# Side-chain preferences of a minibinder against a Helicobacter pylori Knr4/Smi1-like protein

A tyrosine flanked by glycines marks the binding site on the target, a Knr4/Smi1-like domain-containing protein from Helicobacter pylori. Around this loop residue lies a mixed surface of aromatic and charged side chains, which an 81-residue minibinder meets with two helices and an N-terminal loop. All structures here are computed, and every effect on binding is a prediction drawn from them rather than a measurement.

Target sequence: METIPTNSELNWEFVEPLNEKALSGLEDQLKMGLSDAFKDFIKRSNYGFSQWRSFMVGNKSYTFKHVLNFNLEGKGLFIDFMKSLKEWLKPEEIIFANDGYGGYYLLNTASGVALFLDTDDGSKHALLHLKMFLKKLESRG

Starting design: MKKKYKIKKGVKEEDYVPPADHIRIMAVFDAVRDATVKAFDDELKAAGLLSPKQVPYAVWQLVKEFRHLEMELNLFLAKYQ

A model of the two together, with the target as the first chain:
Amino acid sequence: METIPTNSELNWEFVEPLNEKALSGLEDQLKMGLSDAFKDFIKRSNYGFSQWRSFMVGNKSYTFKHVLNFNLEGKGLFIDFMKSLKEWLKPEEIIFANDGYGGYYLLNTASGVALFLDTDDGSKHALLHLKMFLKKLESRG
Amino acid sequence: MKKKYKIKKGVKEEDYVPPADHIRIMAVFDAVRDATVKAFDDELKAAGLLSPKQVPYAVWQLVKEFRHLEMELNLFLAKYQ
Repeated sequence: METIPTNSELNWEFVEPLNEKALSGLEDQLKMGLSDAFKDFIKRSNYGFSQWRSFMVGNKSYTFKHVLNFNLEGKGLFIDFMKSLKEWLKPEEIIFANDGYGGYYLLNTASGVALFLDTDDGSKHALLHLKMFLKKLESRG
Repeated sequence: MKKKYKIKKGVKEEDYVPPADHIRIMAVFDAVRDATVKAFDDELKAAGLLSPKQVPYAVWQLVKEFRHLEMELNLFLAKYQ
């Protein structure tokens, strides 16, 4: 048992450490490379939880709750979400997180843009380029 | 009875979970989780079975298990939308 997070810092709770072989296997399975920014993010946050992470993009509010599990075994595996939601996804899109209420965060691996998928109507909302999205997500403010 | 289905390809009508119901189901789960975590915390403190500084760690473990269940419930619902 490590640390109970404070309100003043974003700490990813319940992280399941990412196995390096799992990451390499996922790139082979996807038939595409993943950016360094994304790899670094899932290494520090794999399967992580943040309950109070709300943020604005434009005039819309979004909640970020759970990073999916990028390991090859365990619970909450990103590949299982990919399979379940395949008909909503372009070939270049991967799901990496959810809001816990049927919303999903996607990365377009070709453009580098993070998107929000609302499964209520299937709409997708461009958010930010991944680096800027992660900076916004992980800063307090 | 009608045999035609106007739901997501590959999902039987009896198994279909309308997207609006995903939100409602997770709200029920959240309420049950919050009540259960609260009760566990209260009962541990009252029972004296763990030291006061140990109680937060035990409660944190229960919260962790609820996060696992939440992820699996979301995955289950995704299959039927």

Each variant adds a mutation to the best design so far and is compared with that design.

## N74D

N74D, in binder helix 2, is predicted to be deleterious. The asparagine rests against target F81 and G100, whereas the aspartate variant has no reliably modeled bound position. The two side chains are similar in shape, so the likely cost is a negative charge placed beside an aromatic ring and a loop backbone. Asparagine stays.

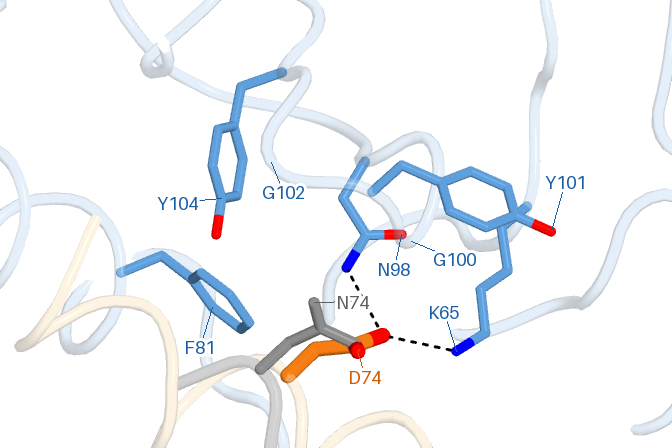
N74D is shown with the old side chain in gray, the new one in orange, and target residues including F81, N98 and G100 in blue. Each close-up shows one of several predicted models, with close polar atoms joined by dashes; the text goes by what most predictions agree on, which may be fewer bonds.

## L75F

One position along helix 2, L75F is also predicted to be deleterious. Leucine lies against D80 and F81 on a target helix. With phenylalanine the binder cannot be placed with confidence, perhaps because a rigid ring fits this spot less well than a smaller aliphatic group.

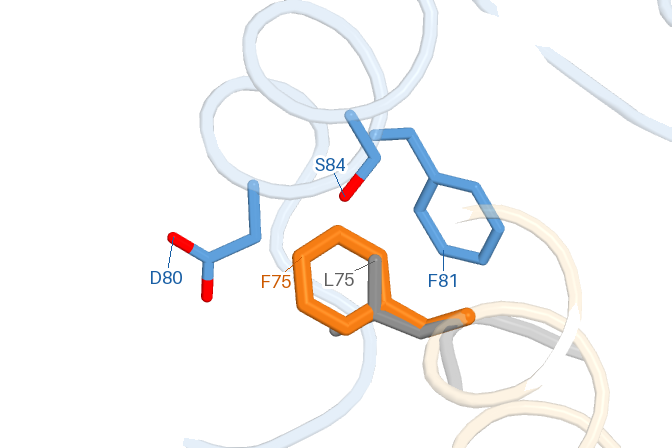
L75F is overlaid on the earlier design's pose beside target D80, F81 and S84.

## L75E

The predicted effect of L75E is deleterious, and the starting design remains the best so far. No dependable complex emerges to replace leucine's contacts. Glutamate would plausibly be repelled by target D80 and be a poor partner for the ring of target F81.

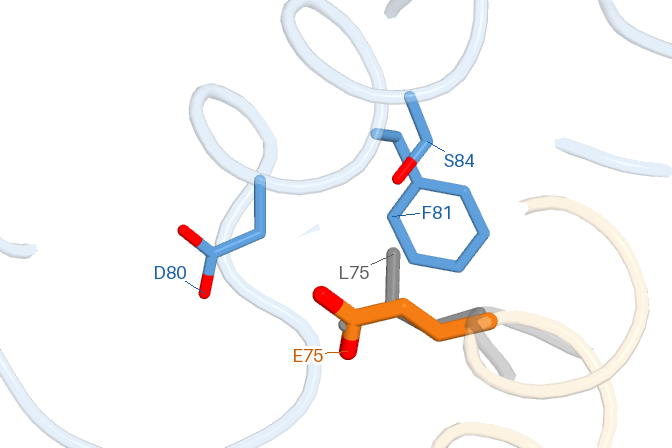
L75E is superimposed on the earlier design's pose, with target D80, F81 and S84.

## V63R

V63R, in helix 2, is predicted to be strongly beneficial and is carried forward. Valine touches only target F14, while arginine keeps that contact and adds a salt bridge to target E13. Elsewhere, binder R67 gains packing and a hydrogen bond with target Y47, and the backbone of binder K9 bonds to target E87, although binder M71 loses touch with target L68.

The charge pair may help, but it need not be the main cause. Replacing a beta-branched valine with a residue better suited to a helix could also steady this part of the interface.

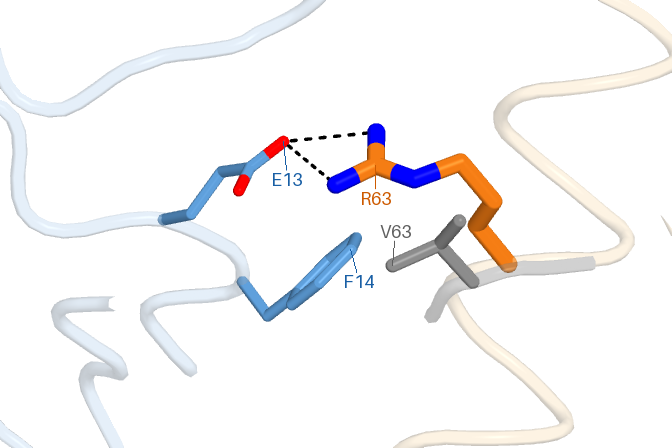
V63R is shown next to target E13 and F14.

## Y57I

Y57I is predicted to be neutral and is not adopted. The tyrosine, in helix 2, leans on target M1, T3 and I4, and isoleucine makes no lasting contact with the target. Packing against the target's extreme N-terminus therefore appears to contribute little.

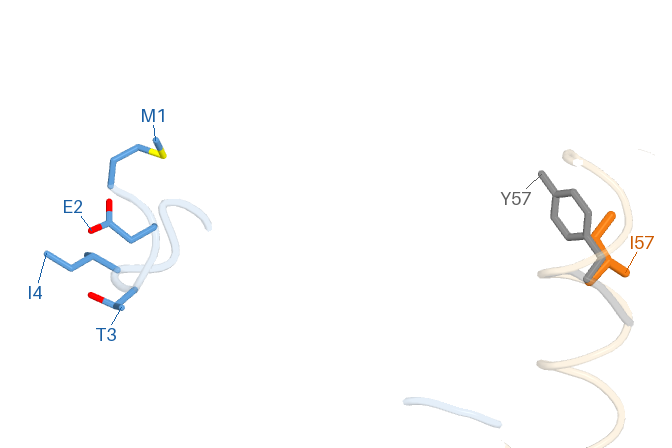
Y57I is shown with target residues M1 through I4.

## H22Q

In helix 1, H22Q is predicted to be beneficial, and it joins V63R in the best design so far. Histidine sits against target Y101 and G102. Glutamine retains the contact with Y101 and forms a hydrogen bond to the backbone of target G100, suggesting that a flexible amide suits the accessible main chain of this glycine-rich loop.

Binder N74 also exchanges its packing on target G100 for a hydrogen bond to target N98, and the backbone of binder Q81 bonds to target W88.

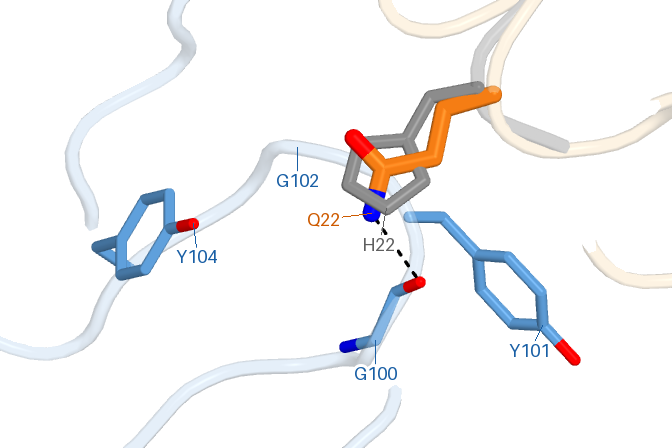
H22Q is shown alongside target G100, Y101, G102 and Y104.

## R67F

R67F, in helix 2, is predicted to be deleterious. Arginine lies across target F14, Y47, F49 and H66, with hydrogen bonds to H66 and to the backbone of target Y47 and G48. Phenylalanine covers the same aromatic residues but cannot form those bonds, and binder N74 loses its bond to target N98.

New contacts from binder Q22 and W60 do not make up the difference. The position seems to need polar groups as well as bulk, and arginine is kept.

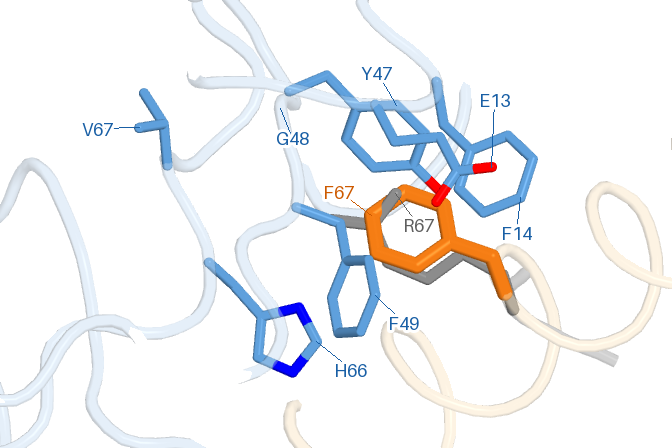
R67F is shown among target F14, Y47, G48, F49 and H66.

## L75H

A strongly deleterious effect is predicted for L75H, so leucine stays. Its packing against target D80 and F81 gives way to a complex too uncertain to interpret. Histidine is both ring-shaped and more polar than leucine, and either property could be unwelcome here.

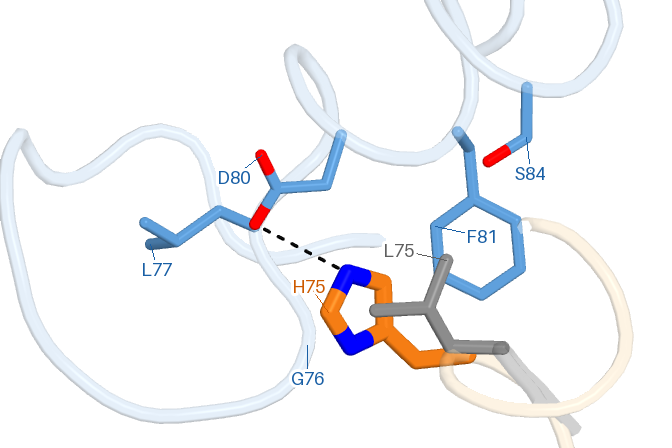
L75H is shown near target G76, L77, D80, F81 and S84.

## P19R

P19R, in helix 1, is predicted to be beneficial and is carried forward with H22Q and V63R. Proline simply rests on target G102, T119 and D120. Arginine forms salt bridges with target D99 and D118, bonds to the backbone of target Y101, and lies against target G102, F116 and D120. Its own backbone also bonds to D120, and binder Y16 switches its hydrogen bond from target T119 to D120.

A long, positively charged side chain is a natural match for this cluster of aspartates. Removing proline also frees a backbone NH, which may add to the gain.

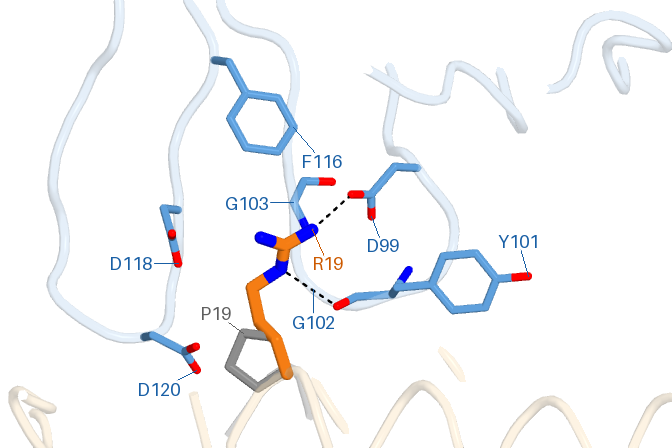
P19R is shown with target D99, Y101, F116, D118 and D120.

## K6R

K6R, in the binder's N-terminal loop, is predicted to be neutral and is not retained. Lysine and arginine both contact target W88 and D121, and both keep a main-chain hydrogen bond with the backbone of target D120. The guanidinium group finds no new partner.

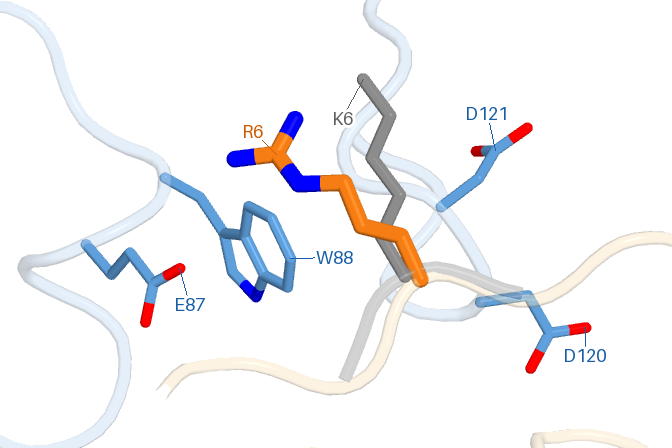
K6R is shown beside target E87, W88, D120 and D121.

## L75Y

L75Y is predicted to be deleterious. Tyrosine contacts target D80 and F81 just as leucine does, but its surroundings change. Binder Q22 and E72 lose their hydrogen bonds to the backbone of target G100 and G76, respectively, and binder A78 shifts from target L85 to F81. Although binder K8 and A78 gain bonds to target S84, the larger ring probably nudges the helix out of its preferred position. Leucine is kept.

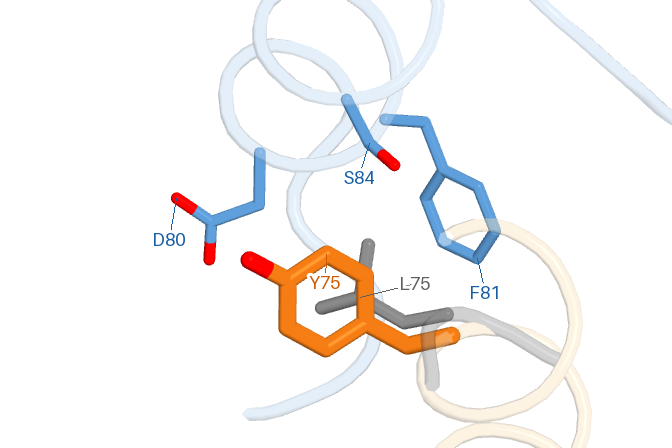
L75Y is shown against target D80, F81 and S84.

## K79R

Near the end of helix 2, K79R is predicted to be neutral, and the lysine stays. Either side chain only grazes target S84, as expected for a position at the rim of the interface.

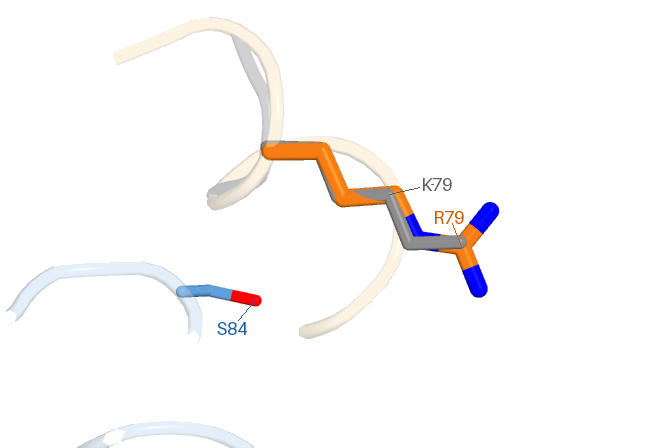
K79R is shown with target S84.

## M71S

The prediction for M71S, in helix 2, is deleterious. Methionine spans target Y47, H66 and G76, whereas serine reaches only Y47. Binder R67 also loses its hydrogen bonds to target G48 and H66, and binder Q22 its bond to target G100, while binder N74 and Q81 gain new ones. The long nonpolar side chain probably fills a space that serine leaves open, and it is retained.

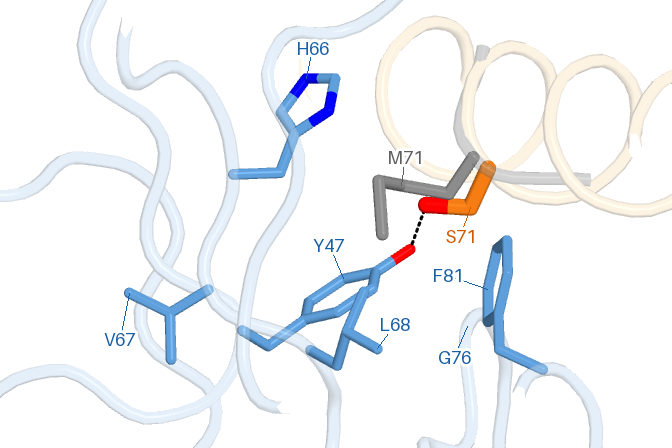
M71S is shown among target Y47, H66, L68, G76 and F81.

## R19G

R19G is predicted to be strongly deleterious, so arginine remains. Glycine has no persistent contact with the target, giving up the salt bridges to target D99 and D118 along with arginine's packing and hydrogen bonds. The loss extends to the binder's N-terminal loop, where Y5 and K6 lose contacts with target D120 and D121. Position 19 thus appears to anchor the neighboring loop, and glycine may also loosen helix 1.

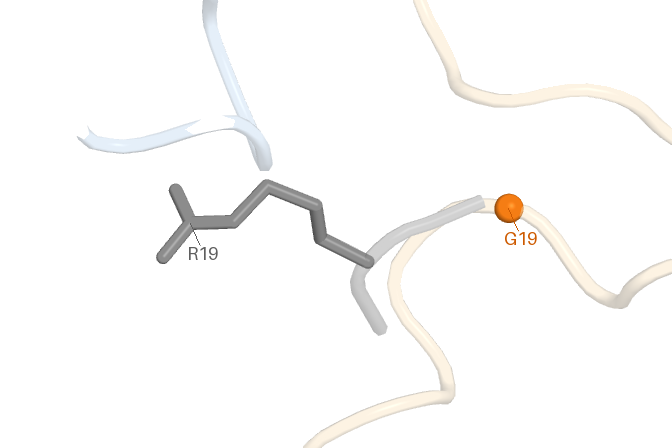
R19G is shown with the old binder overlaid on the new pose and no target residue near enough to draw.

## H68D

H68D, in helix 2, is predicted to be neutral and is not carried forward. Aspartate preserves histidine's hydrogen bond to target Y47 and its contact with target K75, but no longer packs against Y47. Binder R67 gains a bond to the backbone of target F14 while losing its bonds to target G48 and H66 and its packing on target F49. These changes may offset one another, and they suggest that the arginine has some freedom in its partners.

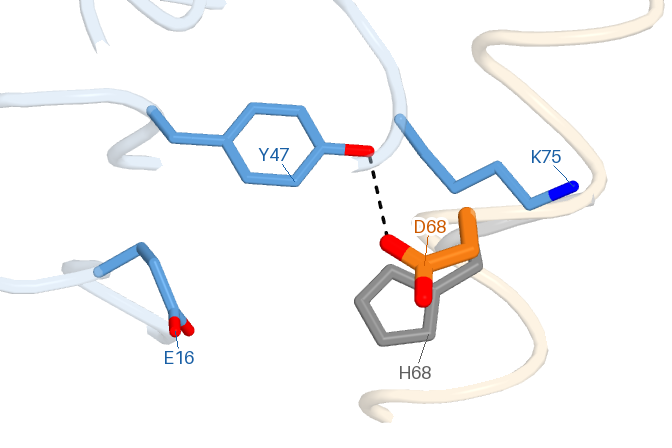
H68D is shown near target E16, Y47 and K75.

## W60Y

A neutral effect is predicted for W60Y, in helix 2, and tryptophan stays. Both rings lie against target F14, and tyrosine also reaches target I4. Either aromatic residue seems adequate here.

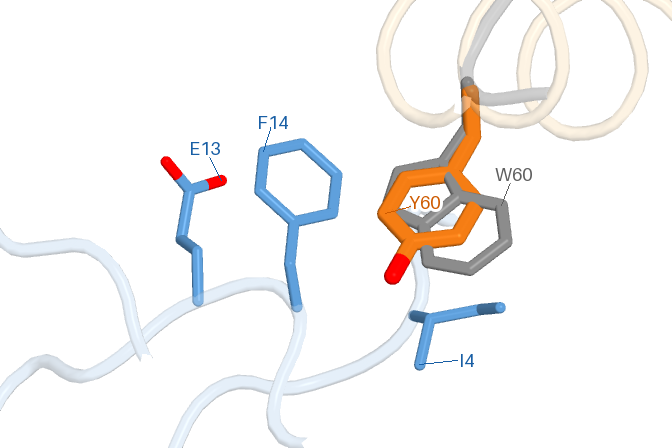
W60Y is shown with target I4, E13 and F14.

## K8Y

K8Y, in the N-terminal loop, is predicted to be deleterious and is set aside. Lysine lies along target W88 and bonds to the backbone of target S84, while tyrosine keeps only the W88 contact. Binder K6 loses its hold on target D120 and D121, and binder Q22 its bond to target G100, despite new bonds from binder N74 and Q81. A slender chain with a polar tip may seat this loop better than a bulky ring does.

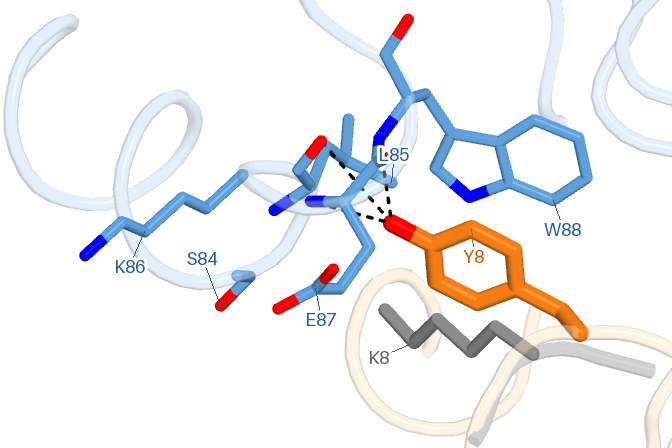
K8Y is shown alongside target residues S84 through W88.

## R63L

R63L is predicted to be neutral, leaving arginine in place. Leucine gives up the salt bridge to target E13 and only brushes target F14, so these contacts do not explain the large advantage of arginine over valine. Arginine and leucine both favor helices more than valine does, which is one possible explanation that fits all three.

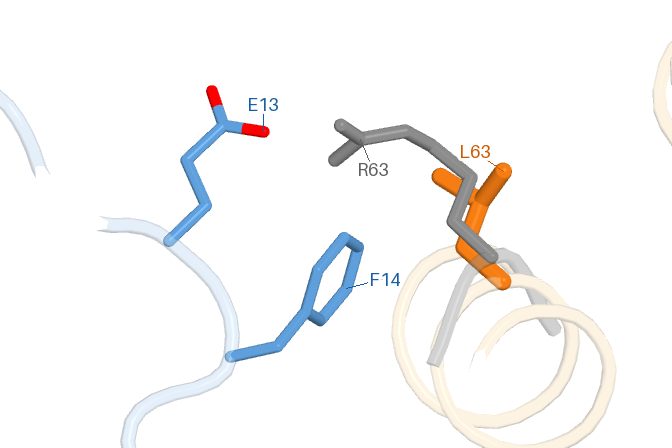
R63L is shown next to target E13 and F14.

## P19R/H22Q/V63R

The best design overall carries P19R/H22Q/V63R. Together these mutations are predicted to be strongly beneficial relative to the starting design, and the interface is modeled with confidence.

Final design: MKKKYKIKKGVKEEDYVPRADQIRIMAVFDAVRDATVKAFDDELKAAGLLSPKQVPYAVWQLRKEFRHLEMELNLFLAKYQ

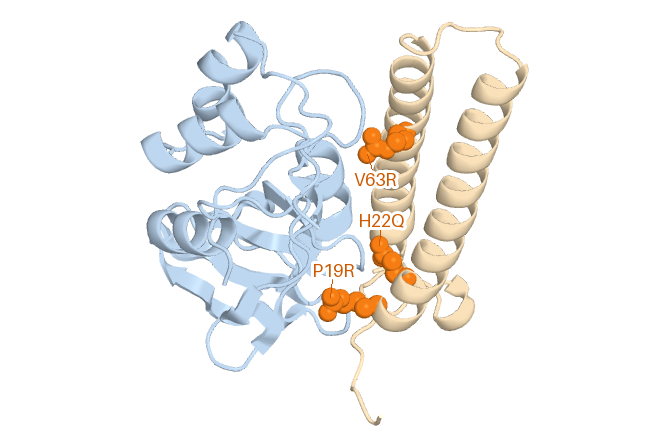
The final complex is shown with the target in pale blue, the binder in pale orange, and the side chains of P19R/H22Q/V63R as orange spheres.

## What the predictions favor

On binder helix 1, the predictions favor arginine at position 19, facing target D99, D118 and D120, and glutamine at 22, reaching the backbone beside target Y101. In the binder's N-terminal loop, lysine at 8 is preferred to tyrosine against target S84 and W88.

On helix 2, they favor arginine at 67 to combine packing with hydrogen bonds around target Y47 and H66, and a long nonpolar methionine at 71. Next to target F81, they favor uncharged asparagine at 74 and aliphatic leucine at 75. Position 63 does about equally well with arginine or leucine, so a positive charge appears optional there. Binder positions 6, 57, 60, 68 and 79 tolerate the substitutions tried, with no predicted gain.

The choices to avoid in the binder are glycine at 19, valine at 63, phenylalanine at 67, serine at 71, a negative charge at 74 or 75, and an aromatic ring at 75.